# Mutating a nanobody against a subtilisin inhibitor-like protein

The target, a subtilisin inhibitor-like protein from Streptomyces aidingensis: MRREARNRAAAVAVAALALGGIGAPTAAAATPEPPPASELTLRLEALSGPGFLNRDLPREVVLECEPAGGSHPAAQDACRSLLRVGGQFERLSGQGACPDVWEPVLATAEGTWQGRAVSYSEIFGNLCDAAVGTDHVFAF

The starting binder, a nanobody: QVQLVESGGGLVQAGGSLRLSCAASGFTVSKYAMAWYRQAPGKEREWVAAIFTRRGSTKYADSVKGRFTISRDNAKNTVYLQMNSLKPEDTAVYYCYVIIDEVYWGQGTQVTVSA

The two are predicted to dock like this:
Amino acid sequence: MRREARNRAAAVAVAALALGGIGAPTAAAATPEPPPASELTLRLEALSGPGFLNRDLPREVVLECEPAGGSHPAAQDACRSLLRVGGQFERLSGQGACPDVWEPVLATAEGTWQGRAVSYSEIFGNLCDAAVGTDHVFAF
Amino acid sequence: QVQLVESGGGLVQAGGSLRLSCAASGFTVSKYAMAWYRQAPGKEREWVAAIFTRRGSTKYADSVKGRFTISRDNAKNTVYLQMNSLKPEDTAVYYCYVIIDEVYWGQGTQVTVSA
């Protein structure tokens, strides 16, 4: 019943109302927003090793920039940080102290930055190091 | 083919020093985070120290802070563990560790610290 999703009477029963005229303004349909200039899949994974506890990993978000969006909890700030370094993840830096704890995580970013392919990976000693070291781009 | 070969272990009196070497082949040590682990008889392998690439930091287990130093010589493609002020509880097989596409371990080198 693929037809059922389209036949949801809540909207479809008014197909006759859409006949307000053959020229029903296509302009009345919201102008499609252009895709964001950048779209990145950011991922944090626990690395295997003796004594590691696998907490709430892996985690993954989509970060959109220009305009800021996606599923990143702080997309605007993350985009601002990346814009400051021209999308070069290895140049991200931030201030903050982290515990000297060895719970290594792999941080990766894959996708596009302003039309260019991005493939980044870095191992951090723990989640705090990943967040602080990337100016909270990897804080999710 | 990734290989890690540890050397420099041996028998030393308490208070003494040893320098372990981890010679790497099949990858460039400056590109990957690397670590030392150790395993005493009847115990789980435990982390000792780590060295990171891009941000230049090192981390140490509390039990070795101030006594052990991890370092890297890129020209020799080798990671070191300088162990000072050794204690009998440092007695263990010491292993070099890297993550690339998967985890790689060396064969280990024995360190024995006598009282």
């Amino acid at each position: 019943m693929r037809r059922e999703a389209r036949n949801r009477a809540a909207a479809v029963a008014v197909a006759a109302l859409a006949l307000g005229g053959i020229g029903a303004p296509t302009a009345a349909a919201a102008t499609p927003e252009p895709p964001p200039a950048s779209e990145l899949t950011l991922r944090l994974e626990a690395l295997s090793g003796p004594g590691f506890l696998n907490r709430d990993l892996p985690r993954e978000v989509v970060l959109e920039c220009e305009p800021a969006g996606g599923s990143h909890p702080a997309a605007q700030d993350a985009c601002r940080s990346l814009l400051r370094v021209g999308g070069q993840f290895e140049r991200l830096s931030g201030q903050g102290a982290c515990p000297d704890v060895w719970e290594p995580v792999l941080a990766t970013a894959e996708g596009t930055w302003q039309g260019r392919a991005v493939s980044y990976s870095e191992i951090f000693g723990n989640l705090c190091d990943a967040a602080v070291g990337t100016d909270h781009v990897f804080a999710f | 083919q990734v290989q890690l070969v540890e050397s420099g272990g041996g028998l030393v009196q308490a208070g003494g020093s040893l320098r372990l070497s981890c010679a790497a082949s099949g990858f460039t040590v400056s590109k990957y985070a690397m670590a030392w682990y150790r395993q005493a008889p009847g115990k789980e392998r435990e982390w000792v120290a780590a060295i990171f690439t891009r941000r230049g930091s090192t981390k140490y287990a509390d039990s070795v802070k101030g006594r052990f130093t991890i370092s890297r010589d890129n020209a020799k493609n080798t990671v070191y563990l300088q162990m000072n002020s050794l204690k009998p509880e440092d007695t263990a097989v010491y292993y070099c560790y890297v993550i690339i596409d998967e985890v790689y371990w060396g064969q280990g080198t024995q360190v024995t610290v006598s009282a």

The target site centres on a loop carrying W102, beside the strand residues I123 and F124. Nearby lie the acidic E90, D100, E122 and D129, and a loop containing L47, P50 and F52. Numbering is sequential along each chain, without an antibody scheme.

All structures and outcomes here come from computation, not from an assay. Every mutation is in the binder, and each mutant is made from and compared with the current lead, the best design so far.

## R54K+R55G

Does R54K+R55G leave predicted binding intact?

No, it impairs it. In CDR2, R55 forms a salt bridge with target E122, touches F124 and hydrogen-bonds to the L92 and G133 backbones. Glycine keeps none of this. K54 picks up the L92 bond but gives up arginine's packing on target E90 and E122, so the loop probably holds this acidic patch less well.

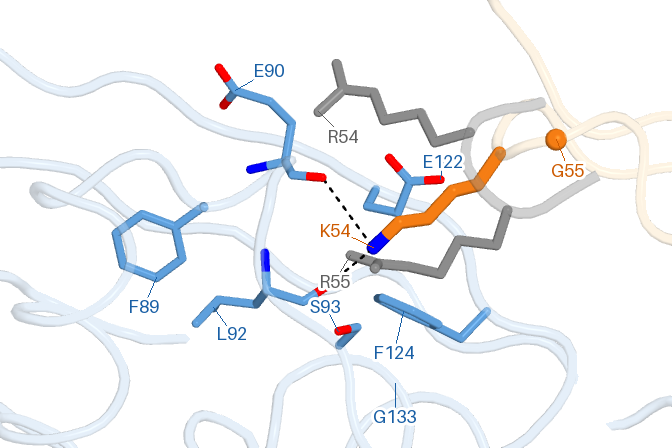
R54K+R55G near target E90, L92 and E122, with old side chains gray, new ones orange and target residues blue. These views use one predicted model apiece and draw its polar contacts as dashes; only those that persist from model to model count as bonds in the text.

## A35P+Y97H

How does A35P+Y97H compare with the current lead in predicted affinity?

It falls far short. Y97 in CDR3 rests against target W102 and hydrogen-bonds to the S48 backbone, whereas the smaller histidine finds no lasting partner. P35 still touches target W102, though proline may strain the binder's strand. Either mutation could be responsible.

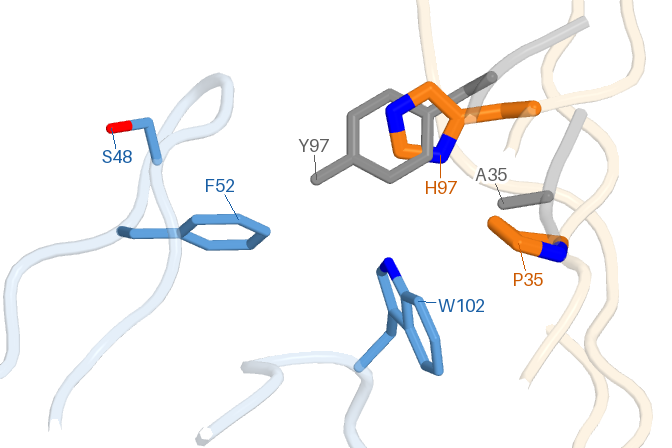
A35P+Y97H with target S48, F52 and W102.

## F52H+V103G

Is F52H+V103G predicted to bind more strongly, more weakly or about the same?

More strongly. The binder's F52, in CDR2, lies against target W102, F124 and G125. Histidine keeps the F124 contact and adds hydrogen bonds to target E122 and the I123 backbone, which may suit this partly polar surface. V103 in CDR3 only grazes target S48, and glycine has no stable contact, but its share of the gain is unknown. Both mutations carry forward.

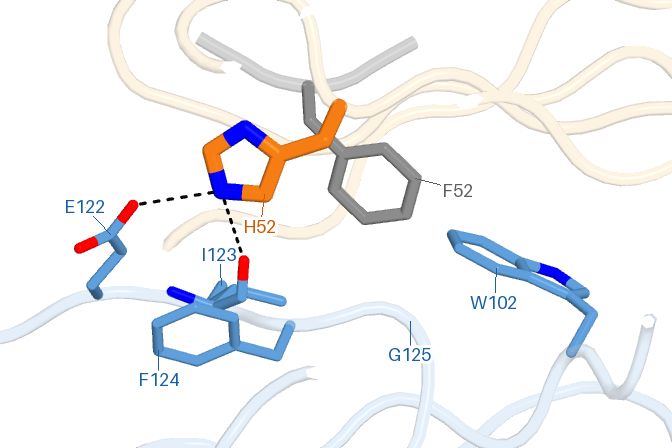
F52H with target W102, E122, I123 and F124.

## Y32L+K59R

Does predicted binding survive Y32L+K59R?

Yes, and it improves. Position 32 in CDR1 has no lasting target contact either way. In CDR2, R59 keeps lysine's contacts with target P99, D100 and D129 and also reaches C98, while the binder's Y37 gains packing on target W102. Arginine's broad charged tip plausibly suits this acidic spot, although Y32L could act indirectly. This mutant becomes the current lead.

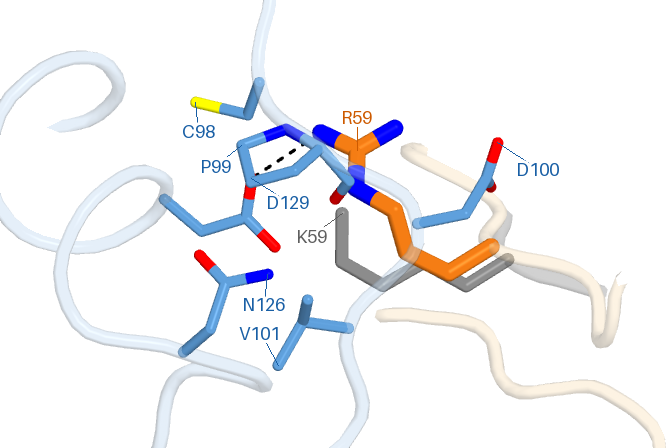
K59R with target C98, P99, D100 and D129.

## A33I+R55N

Where does A33I+R55N stand against the current lead in modelled affinity?

It matches it closely. In CDR1, isoleucine extends alanine's contact with target W102 to I123 and F124. N55 loses the salt bridge to target E122 and the backbone hydrogen bonds, but the binder's R54 picks up the bond to target L92. Gains and losses may cancel, and the current lead stays.

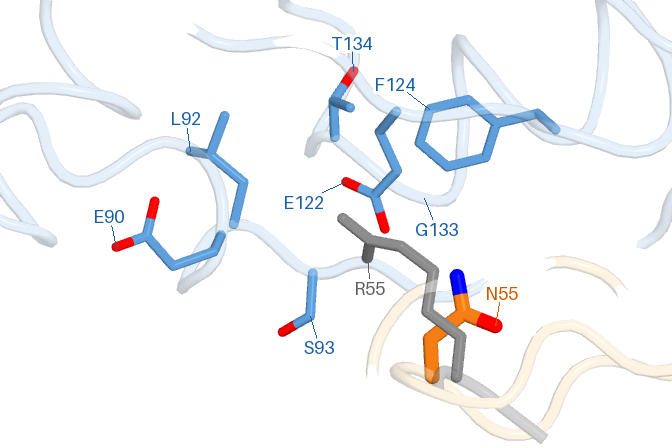
R55N with target L92, E122, F124 and G133.

## A33S+A50E

Should A33S+A50E be classed as a stronger, weaker or unchanged binder in the predictions?

Much weaker. Both alanines touch target W102, as do their replacements. However, E50 in CDR2 brings a negative charge close to target D129, and S33 puts a hydroxyl against the nonpolar ring. Charge repulsion is a likely cause, though serine may contribute.

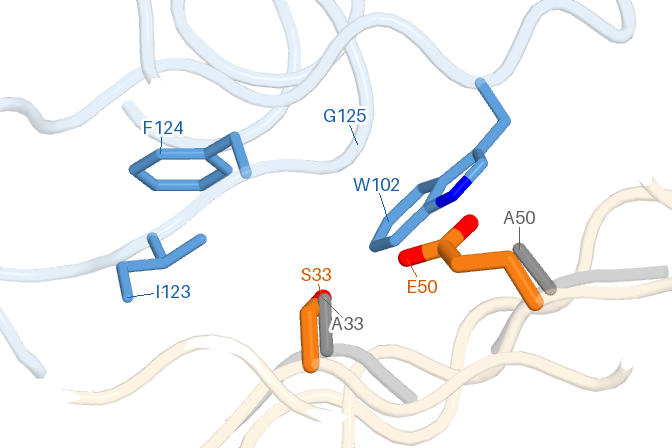
A33S+A50E with target W102, I123 and F124.

## R54K+Y97M

Is binding predicted to hold up under R54K+Y97M?

No, it suffers badly. K54 preserves arginine's contacts with target E90 and E122. Y97, which in the current lead lies against target P50 and W102, gives way to a methionine that touches only target F52, and the binder's Y37 loses P50 too. This suggests that a flexible hydrophobic chain is a poor substitute for the ring.

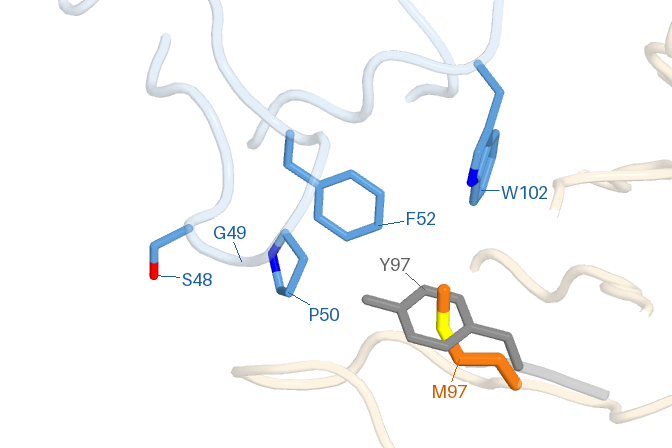
Y97M with target P50, F52 and W102.

## R54E+R55Q

How does the computed affinity of R54E+R55Q measure up to the current lead's?

It is far lower. The mutant has no reliably modelled position on the target, so its contacts cannot be read. Both arginines form salt bridges with target E122 in the current lead. Removing their charges and placing a glutamate near target E90 and E122 probably turns attraction into repulsion.

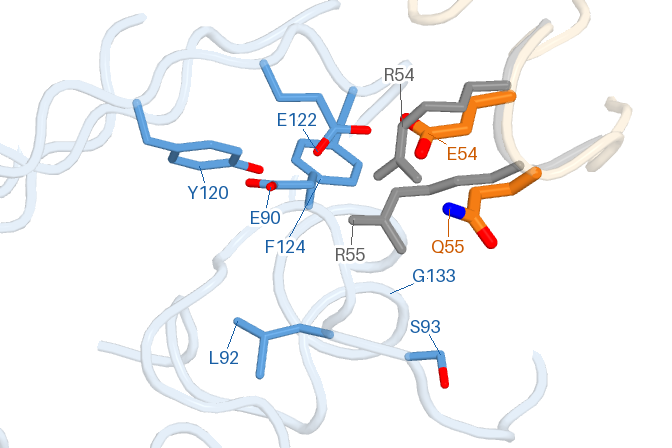
R54E+R55Q laid onto the current lead's pose, near target E90, L92 and E122.

## R54Y+R55K

Stronger, weaker or no change: what is predicted for R54Y+R55K?

Much weaker. Y54 keeps the packing and backbone hydrogen bond at target E90, while K55 keeps only the bond to target L92. Both salt bridges to target E122 disappear, so a positive charge in the loop apparently achieves little unless it reaches its partner.

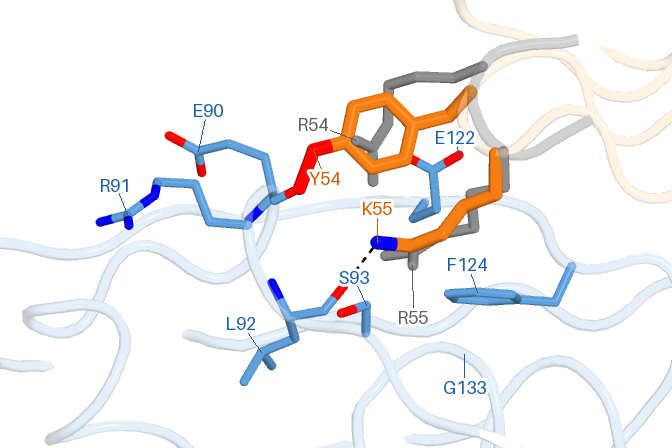
R54Y+R55K with target E90, L92 and E122.

## R55K+R59Y

Does R55K+R59Y preserve modelled binding?

No, it impairs it severely, and the complex is too uncertain to show contacts. Tyrosine cannot reproduce the salt bridge from R59 to target D129, and lysine has fewer hydrogen-bond donors than R55 for the target backbone. Disturbing both sites may be too much.

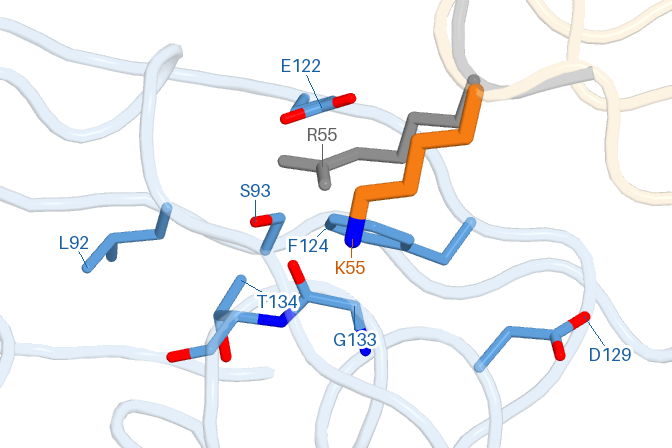
R55K laid onto the current lead's pose, near target L92, E122 and G133.

## R59K+Y97N

How does R59K+Y97N fare against the current lead in expected affinity?

It falls well behind. K59 retains target P99, D100 and D129, dropping C98. The small, polar N97 loses tyrosine's contacts with target P50 and W102, and the binder's Y37 also comes off W102. The missing ring looks the larger loss, though the two mutations are not separated.

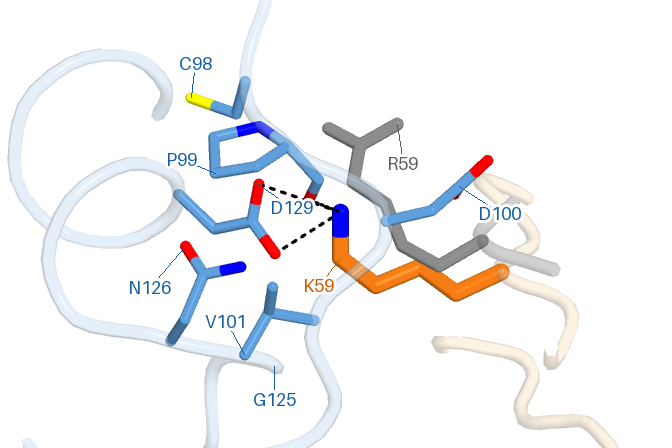
R59K with target C98, P99, D100 and D129.

## R54S+Y97S

Do the predictions make R54S+Y97S a stronger binder, a weaker one or neither?

A much weaker one. S54 merely brushes target E122, giving up the salt bridge and the hold on E90. S97 reaches neither target P50 nor W102, and the binder's Y37 and W105 also lose P50. The serines seem too short for either job.

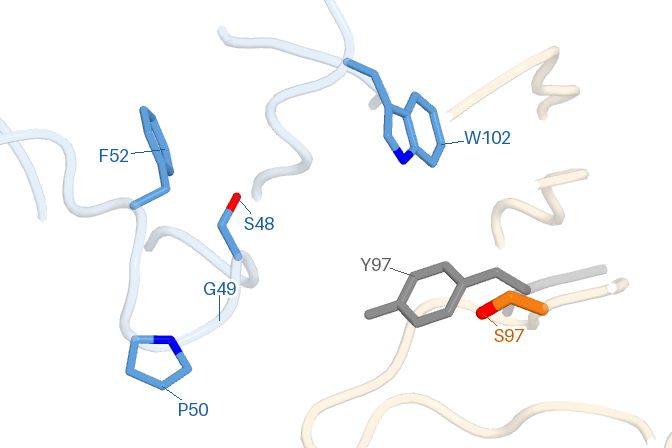
Y97S with target P50, F52 and W102.

## H52K+R54Y

Does H52K+R54Y leave computed binding intact?

No, it drops sharply, and no dependable arrangement of the complex emerges. The mutations remove the ring that hydrogen-bonds to target E122 and I123, along with R54's salt bridge to E122. A lysine near that glutamate might seem suitable, but it apparently cannot compensate.

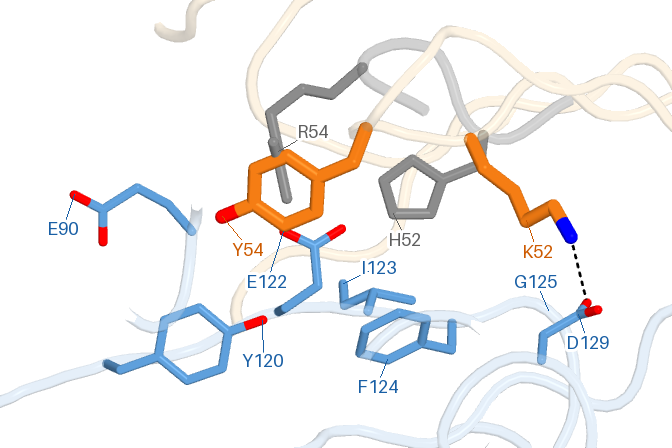
H52K+R54Y with target E90, E122, I123 and F124.

## R54K+R59E

How does R54K+R59E rank beside the current lead in predicted affinity?

Far below it, with a binding position too doubtful to interpret. K54 keeps its charge, but E59 puts an acid where arginine meets target D100 and D129. Repulsion there is a reasonable inference, although R54K may add to the loss.

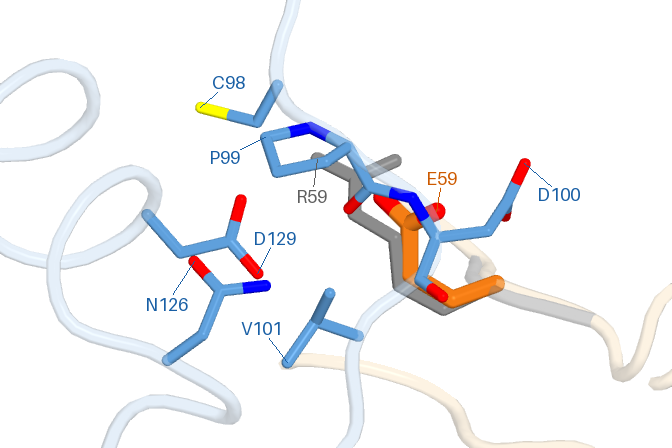
R59E laid onto the current lead's pose, near target D100 and D129.

## A33P+H52V

Is A33P+H52V expected to be stronger, weaker or unchanged as a binder?

Stronger. P33 covers target I123 and F124 as well as alanine's W102. V52 gives up histidine's hydrogen bonds, instead touching target W102, G125 and D129 and forming a backbone-to-backbone hydrogen bond with G125. The binder's T53 gains target D129, while R55 trades L92, E122 and F124 for S93. A closer fit around target W102 may outweigh the lost polar contacts. Both mutations enter the current lead.

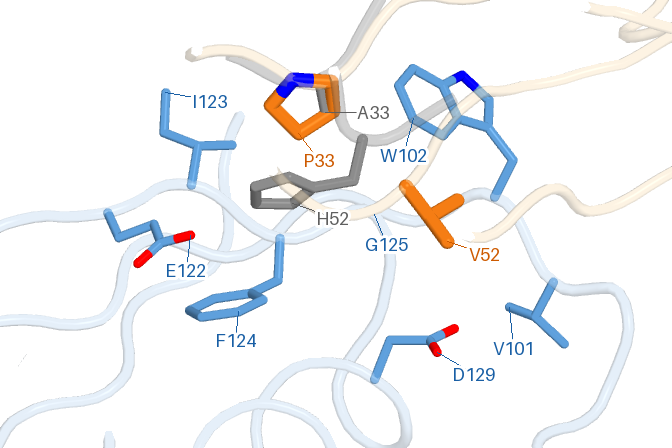
A33P+H52V with target W102, I123, F124 and G125.

## P33V+R59K

Does the predicted binding withstand P33V+R59K?

No, it weakens greatly. V33 keeps target W102 and I123 but misses F124, and the binder's V52 loses target G125, backbone bond included. Yet K59 keeps the salt bridge to target D129, and R55 regains its earlier partners. Proline may help seat the binder, but the contacts do not fully explain so large a fall.

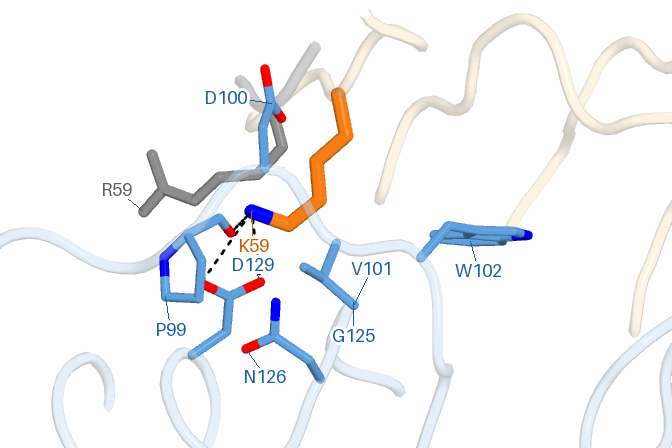
R59K with target P99, D100, G125 and D129.

## S57L+R59I

How does S57L+R59I compare with the current lead in modelled affinity?

It falls far short. Position 57 in CDR2 only skims target D129 as either residue. I59 touches target D100, V101 and W102 but cannot form arginine's salt bridge to D129, and the binder's W47 loses target D100. Hydrophobic contact seems a poor exchange for charge here.

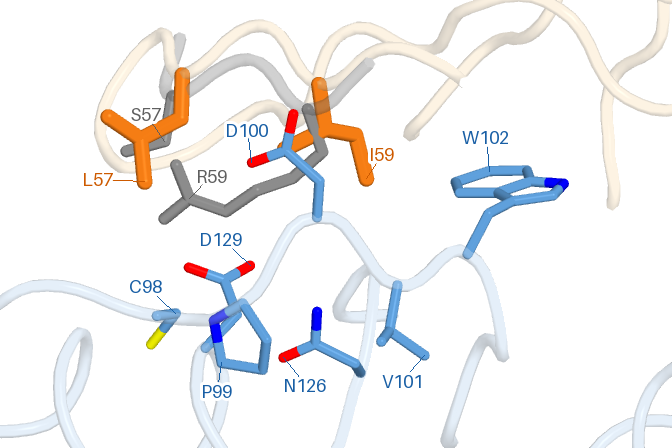
S57L+R59I with target D100, V101, W102 and D129.

## Y32L+A33P+F52V+K59R+V103G

The best design carries these five mutations. It is predicted to bind far better than the starting nanobody, with a confidently modelled interface.

Its sequence: QVQLVESGGGLVQAGGSLRLSCAASGFTVSKLPMAWYRQAPGKEREWVAAIVTRRGSTRYADSVKGRFTISRDNAKNTVYLQMNSLKPEDTAVYYCYVIIDEGYWGQGTQVTVSA

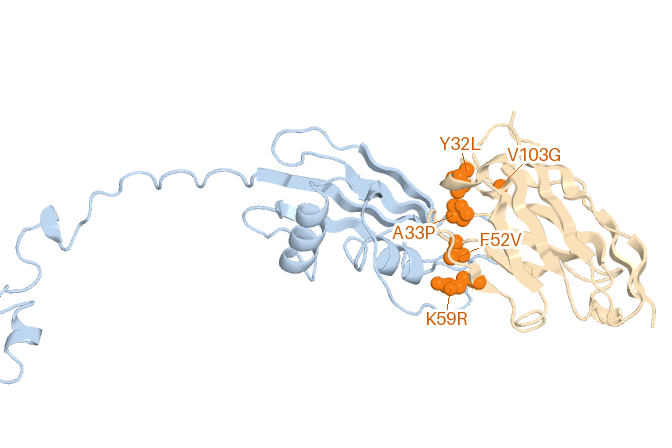
The final complex, with the target pale blue, the binder pale orange and side chains that differ from the start shown as orange spheres.

## What does this target want from a binder?

The predictions favor nonpolar packing around target W102, supplied by the binder's compact P33, A35, A50 and V52 and its aromatic Y37, W47 and Y97. Proline at 33 with valine at 52 is the preferred pairing, covering target I123 and F124 and bonding to the G125 backbone. Tyrosine is favored at 97, where it also meets target P50 and F52: every mutant replacing it fares far worse. The binder's I99 and W105 extend the packing to target L47 and P50.

Around this core, the predictions favor positive charges facing the target's acids: R54 at E90 and E122, R59 at D100 and D129, and K65 at D100. Position 55 looks more flexible, since the best design does without its salt bridge.

They disfavor acids at binder positions 50, 54 and 59, uncharged residues at 54 or 59, and loss of the tyrosine ring at 97. Because the mutations all come in pairs, these preferences for single positions remain inferences.